Nanobody design against a Bdellovibrionales MPN domain-containing protein

The target was an MPN domain-containing protein from Bdellovibrionales, possibly one domain of it: MSQIHNSHSAFNLLKSKFNPTAEEFWLLTLNSVLELTQTILISKGTLNHCPVHPRDLFRECIKANAFTFIIAHNHPSLDVTPSPEDTKLTQRLFRISKILEIPMADHIIFTDKNYFSLRENNSISWK

The starting nanobody, numbered sequentially rather than by an antibody scheme: QVQLVESGGGLVQAGGSLRLSCAASGFSVSDSDMAWYRQAPGKEREWVAAIVGEIQIEKYADSVKGRFTISRDNAKNTVYLQMNSLKPEDTAVYYCYVFYDDDYWGQGTQVTVSA

The two are predicted to dock like this:
């Protein structure tokens, strides 16, 4: 199984899933030694909109018995800058992850060539 | 003012049952994220179960899964922990927890399970 030690290793696994025609939201579930266990498409939207339902995401985490997880979505625009909606969603999911004891490790916005890690850039309070 | 008051603890024989209550005031439990934690003597506080109101999900620690059930009664503004098939290793002070605008903890209720 692939280990995900950092955002770059997560991006290397994600870049081939880049969809130039729609935003897609992915869930990467990890075990206690940070091995990737599942890669799950959670939602598929439009060019600039992708609704994510936290219930669906956390249900998949629980089914997968995830120790931790990463969420990721692509930007067809090729601009990996997080929108205010991306930041708000990340904070909401992070809070839920804490109470459920399934830590959210990161949110990655990606294209086929580059990525933005919301954790590395302190886009929310990760405390 | 947010307050949590636990009750329902006590002494019970192994294999027995108890229901803990966490009465909440200053906020509504209906859409709140609440959890039960426990702390045995000489050990760190341990997460036991959570109920996430926004997404209507309950989750349990592996050590209590299938034996404990978290639930809520919105009319009484109360969260419950039904504890069945109790074991001596379940002996601890049980704490109710909510995140509302900050972390809030109850005072705790003692559960003692005798062999």
């Amino acid at each position: 199984m692939s280990q995900i030690h950092n955002s770059h290793s997560a991006f290397n696994l994600l870049k081939s899933k880049f969809n130039p025609t729609a935003e897609e939201f992915w869930l990467l579930t990890l075990n206690s030694v940070l091995e990737l266990t599942q890669t799950i498409l959670i939602s598929k939207g439009t060019l600039n909109h992708c609704p994510v339902h936290p219930r669906d995401l956390f249900r998949e985490c629980i089914k997968a018995n995830a120790f931790t997880f990463i969420i990721a979505h692509n930007h067809p625009s090729l601009d990996v800058t997080p929108s205010p909606e991306d930041t708000k969603l990340t904070q909401r999911l992070f809070r839920i992850s804490k109470i459920l004891e399934i830590p959210m490790a990161d949110h990655i916005i990606f294209t086929d060539k580059n990525y933005f890690s919301l954790r590395e850039n302190n886009s929310i309070s990760w405390k | 003012q947010v307050q949590l008051v636990e009750s329902g603890g006590g002494l019970v024989q192994a294999g027995g049952s108890l229901r803990l209550s966490c009465a909440a005031s200053g906020f509504s439990v209906s859409d709140s994220d609440m959890a039960w934690y426990r702390q045995a003597p000489g050990k760190e506080r341990e997460w036991v179960a959570a109920i996430v109101g926004e997404i209507q999900i309950e989750k349990y620690a592996d050590s209590v899964k299938g034996r404990f059930t978290i639930s809520r009664d919105n009319a009484k503004n109360t969260v419950y922990l039904q504890m069945n098939s109790l074991k001596p290793e379940d002996t601890a002070v049980y704490y109710c927890y909510v995140f509302y605008d900050d972390d809030y903890w109850g005072q705790g209720t003692q559960v003692t399970v005798s062999a």

Structures and outcomes alike came from computer prediction, and nothing was measured in the lab.

1. The first trial made four changes to the nanobody: Asp33 to Pro in CDR1, Val52 to Ile and Glu54 to Ile in CDR2, and Phe99 to Leu in CDR3. Asp33 had touched target Ile99, Val52 lay against target Ile96 and Leu100, Glu54 formed a salt bridge with target Arg92, and Phe99 rested on target Arg95. The variant was predicted to bind far worse and could not be placed reliably on the target. Removing the charge that paired with Arg92 may have contributed, but no single change could be blamed. The starting design remained the template, the best design so far.

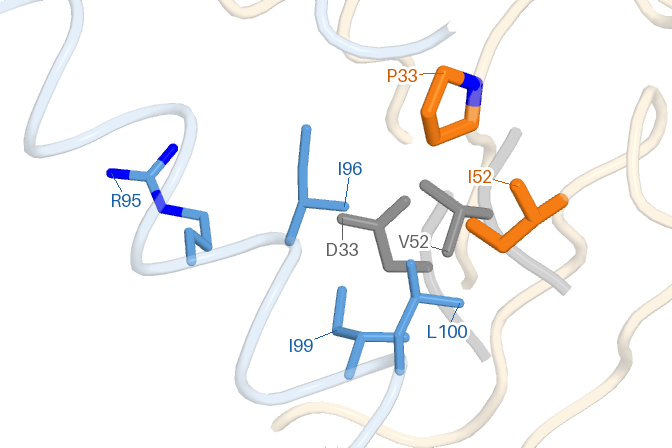
Val52 to Ile and Asp33 to Pro near target Arg95, Ile96, Ile99 and Leu100, with old side chains gray, new ones orange and target residues blue. Each close-up shows one of several predicted models, with close polar atoms joined by dashes; a bond that most other predictions lack is treated as absent in the text.

2. Binder Asp33, next to target Ile99, was changed to Asn on its own. This gave a predicted gain and became the template. Asn33 touched the same isoleucine, so the contacts alone did not explain the difference. A neutral amide probably costs less to bury against a hydrocarbon side chain than a carboxylate of similar size.

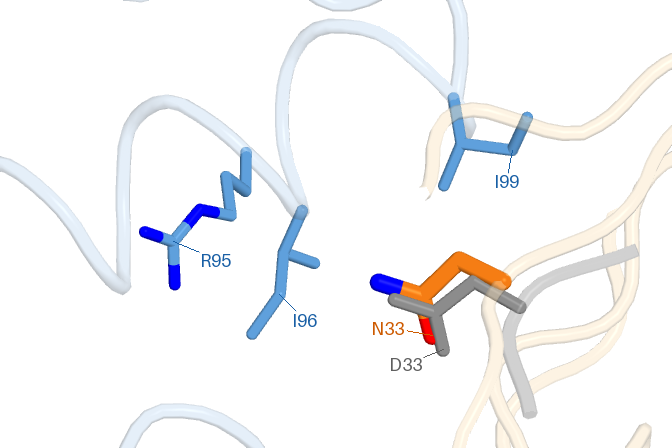
Asp33 to Asn, with target Arg95, Ile96 and Ile99.

3. In CDR2, Gln56, which hydrogen-bonded to target Arg55, became Asp. Predicted binding was essentially unchanged, and the template kept Gln. Asp56 bonded to Arg55 through its backbone, while binder Lys59 lost touch with target Ile62. The new acid formed no salt bridge with the arginine, which may be why it added nothing.

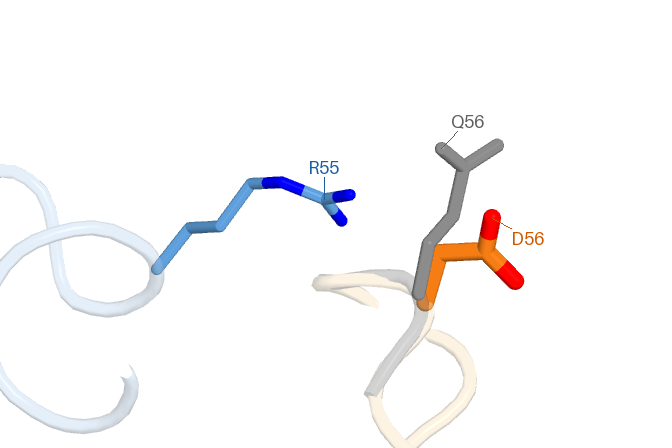
Gln56 to Asp, with target Arg55.

4. The neighbouring CDR2 change was Ile55 to Arg. The isoleucine had nestled among target Pro54, Arg55, Phe58 and Ile96. A large predicted loss followed, with no dependable model of the complex, and the change was dropped. Arginine likely fitted this largely nonpolar patch poorly, and would also have brought a positive charge close to the target's own Arg55.

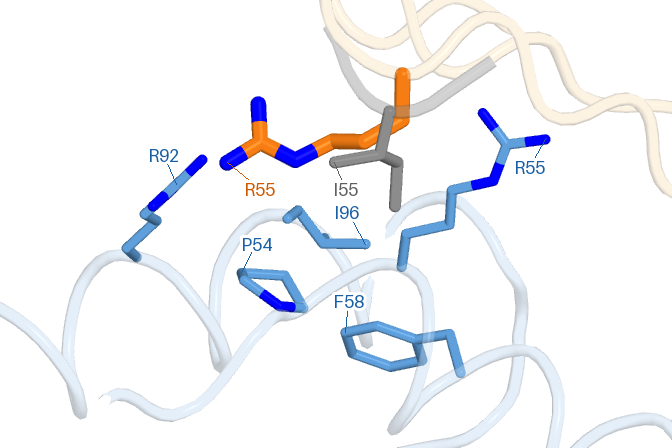
Ile55 to Arg, overlaid on the template's pose, with target Pro54, Arg55, Phe58, Arg92 and Ile96.

5. This trial combined Asn33 to Asp and Ala35 to Asn in CDR1, Glu54 to Arg in CDR2, and Tyr97 to Trp in CDR3. Binder residues 33, 35 and 97 had all touched target Ile99, and Glu54 had paired with target Arg92. The combination was predicted to bind much more weakly and was discarded. Its position on the target was uncertain. It had undone the earlier change at 33, enlarged two side chains around Ile99 and set an arginine opposite an arginine, any of which could have hurt.

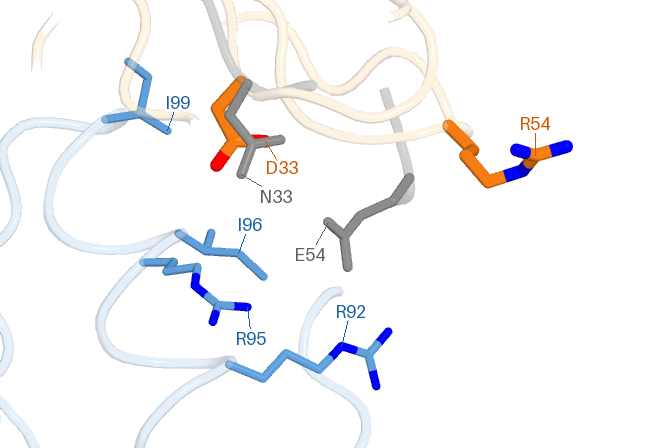
Asn33 to Asp and Glu54 to Arg, overlaid on the template's pose, with target Arg92, Arg95, Ile96 and Ile99.

6. Binder Ala35, whose contact was with target Ile99, was changed to Gly. Though only a methyl group was removed, the predicted loss was large, and the template stood. No trustworthy binding geometry emerged. The methyl may have filled space beside Ile99, or glycine may have loosened the strand that presented this part of the binding surface.

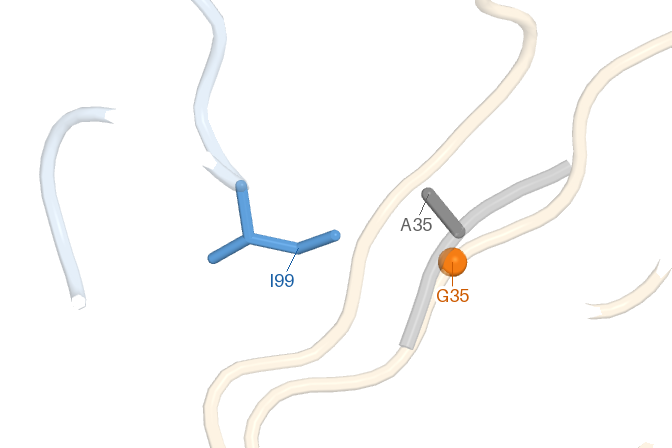
Ala35 to Gly, with target Ile99.

7. Next came Lys59 to Ile in CDR2. The lysine had lain along target Ile62, Leu100 and Ile102 and hydrogen-bonded to the backbone of Leu100. The variant was predicted to bind far worse, lacked a convincing docked arrangement and was set aside. Lysine seemed to do two jobs here, covering nonpolar residues with its long carbon chain and reaching a backbone carbonyl with its amine. The shorter, branched isoleucine side chain could offer neither that reach nor that bond.

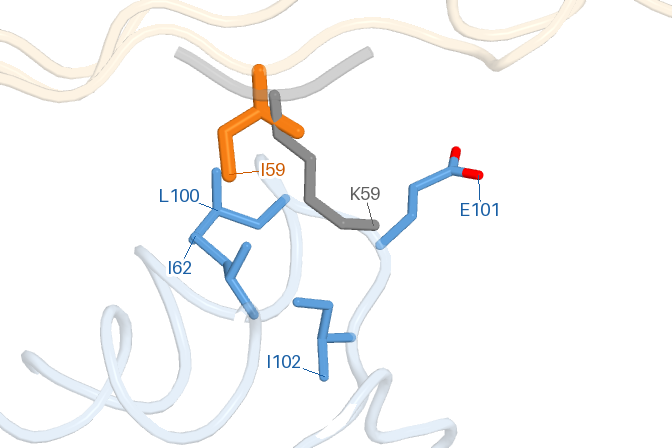
Lys59 to Ile, with target Ile62, Leu100, Glu101 and Ile102.

8. In CDR3, Phe99, whose ring leaned on target Arg95, was replaced by Asp. This design was predicted to bind more tightly and took over as the template. Asp99 formed a salt bridge with Arg95, and binder Tyr100 gained a backbone hydrogen bond to the same arginine. That residue was apparently better served by an opposite charge than by an aromatic ring.

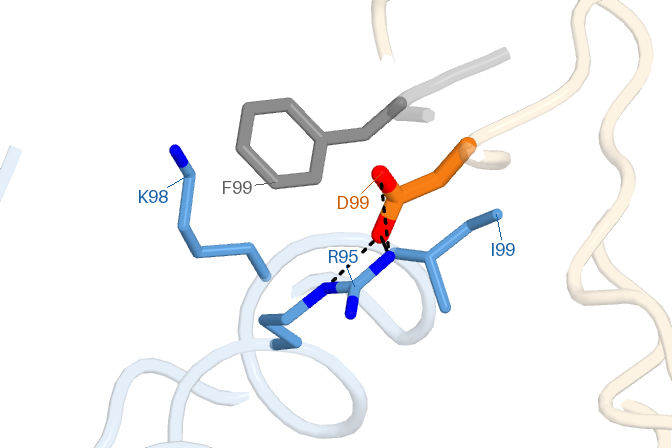
Phe99 to Asp, with target Arg95, Lys98 and Ile99.

9. Binder Asn33, still in contact with target Ile99, was changed to Arg. The result was a large predicted loss, so Asn stayed. The complex could not be modelled with confidence. Since both Asp and Asn had been accommodated, arginine was plausibly too long for the space, and its charge may have been repelled by target Arg95 and Lys98.

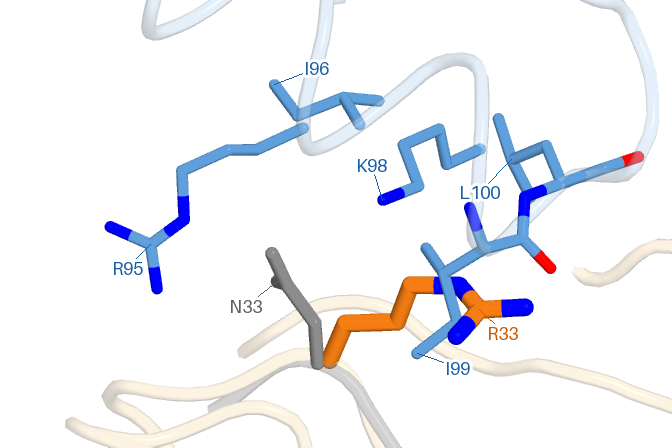
Asn33 to Arg, overlaid on the template's pose, with target Arg95, Ile96, Lys98, Ile99 and Leu100.

10. Ile51 to Tyr, Val52 to Ala and Gln56 to Asp in CDR2 were tried with Asp103 to Glu in CDR3. Binder Ile51 and Asp103 had no consistent contact with the target, Val52 touched target Ile96 and Leu100, and Gln56 now only grazed target Arg55. The set was predicted to bind better, and all four changes entered the template. Tyr51 made no lasting contact, Ala52 retained only Leu100, Asp56 made a backbone hydrogen bond to Arg55, and Glu103 formed a salt bridge with target Lys98. Glutamate's extra reach was an appealing explanation, particularly as Asp56 alone had been neutral in an earlier template, but the trial did not isolate it.

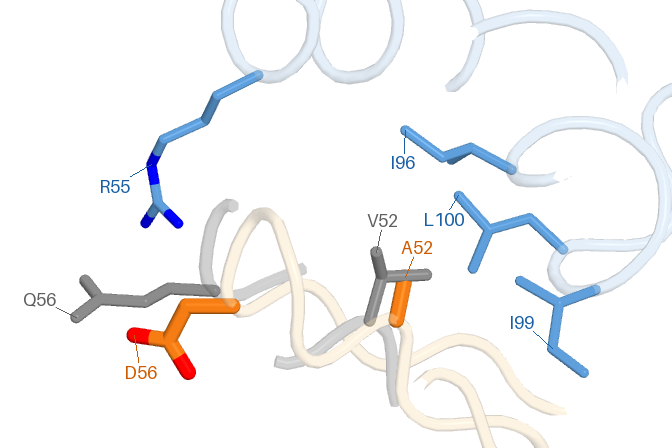
Val52 to Ala and Gln56 to Asp, with target Arg55, Ile96, Ile99 and Leu100.

11. Asp102, a CDR3 residue with no regular target partner, became Gly. The prediction barely moved, and the change was not kept. Glycine found no partner either, suggesting that an acid in this loop mattered little unless it reached a basic residue.

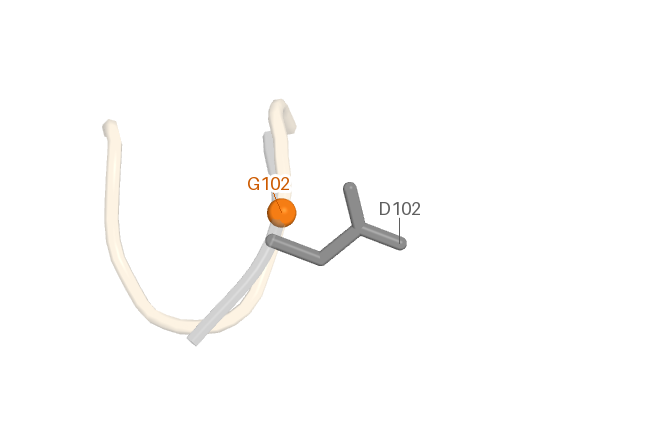
Asp102 to Gly, with no target residue close enough to draw.

12. In CDR1, Ser28, which stood clear of the target, was changed to Thr. There was no appreciable predicted gain or loss, and the template retained Ser. Thr28 also stayed off the interface, so its extra methyl presumably had nothing to act on.

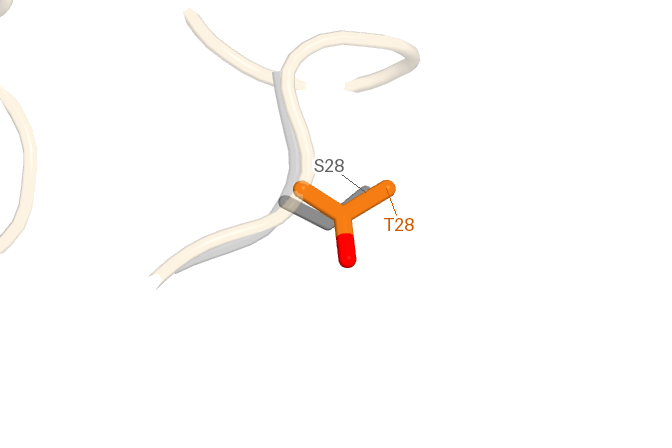
Ser28 to Thr, with no target residue close enough to draw.

13. Met34 to Glu in CDR1 and Asp56 to Pro in CDR2 were combined with Tyr100 to Phe and Asp101 to Thr in CDR3. Met34 had brushed target Ile99, Asp56 and Tyr100 made backbone hydrogen bonds to target Arg55 and Arg95 respectively, and Asp101 had no persistent contact. This variant was predicted to bind worse and was not carried forward. Glu34 still skimmed Ile99, Pro56 preserved the bond to Arg55, and Thr101 remained unengaged. Phe100 lost the bond to Arg95, although binder Glu54 gained a salt bridge with that arginine. The lost bond might have mattered, as might a charge at 34, which usually points into a nanobody's core, but the effects could not be separated.

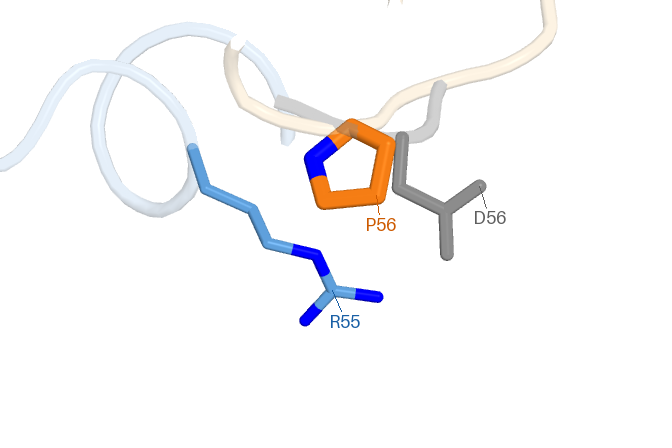
Asp56 to Pro, with target Arg55.

14. Glu58 in CDR2, which did not engage the target, was changed to Ile. Binding was predicted to be about the same, leaving the template as it was. Ile58 made no stable contact, probably because this side chain faced away while binder Ile57 and Lys59 faced the target.

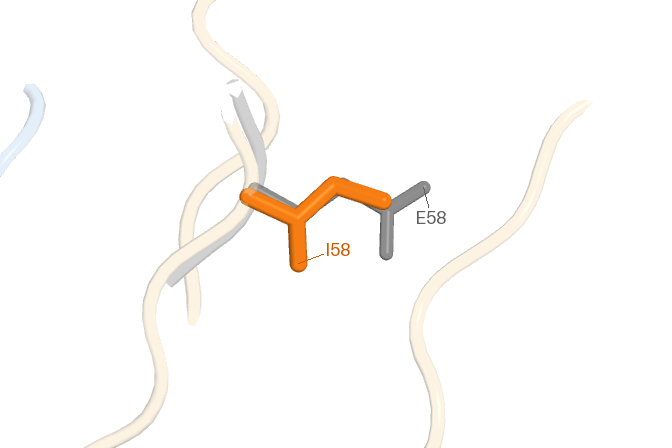
Glu58 to Ile, with no target residue close enough to draw.

15. Gly53, also in CDR2 and without a steady contact, became Ala. The predicted effect was neutral, and the change was not adopted. Ala53 did not engage the target, though binder Lys59 regained its contact with target Ile62. That contact had now been lost in one neutral trial and gained in another, so it appeared to count for little.

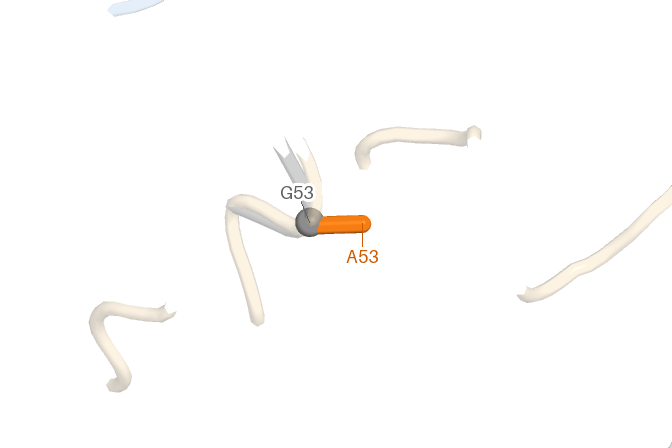
Gly53 to Ala, with no target residue close enough to draw.

The best design was the template from trial 10: QVQLVESGGGLVQAGGSLRLSCAASGFSVSDSNMAWYRQAPGKEREWVAAYAGEIDIEKYADSVKGRFTISRDNAKNTVYLQMNSLKPEDTAVYYCYVDYDDEYWGQGTQVTVSA

It carried Asp33 to Asn, Ile51 to Tyr, Val52 to Ala, Gln56 to Asp, Phe99 to Asp and Asp103 to Glu. It was predicted to bind far better than the starting nanobody, with moderate confidence in the modelled interface.

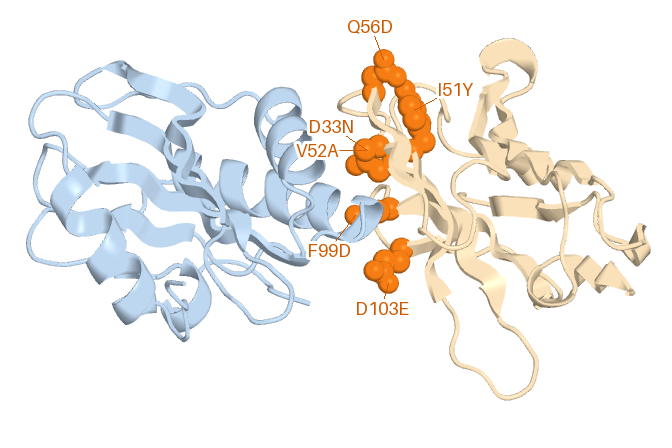
The final complex, with the target pale blue, the binder pale orange and the side chains that differ from the start as orange spheres.

The predictions favored a binder that fitted closely over the target's nonpolar helical surface and offered acids to the basic residues around it. Target Ile99 was enclosed by binder Asn33, Ala35, Ala50 and Tyr97, with framework Trp47 bonding to its backbone and covering target Leu100 and Glu101. A small neutral amide was preferred at binder position 33, and alanine over glycine at 35. Binder Ile55 and Ile57 supplied hydrophobic bulk against target Arg55 and Phe58, while Lys59 combined nonpolar contact with a hydrogen bond to the backbone of target Leu100. Binder Glu54, Asp99 and Glu103 paired with target Arg92, Arg95 and Lys98 respectively, though only Asp99 was tested alone. The changes to avoid, by these predictions, were arginine at binder positions 33 or 55, glycine at 35 and isoleucine at 59, while single changes at 28, 53, 58 and 102, off the interface, offered nothing.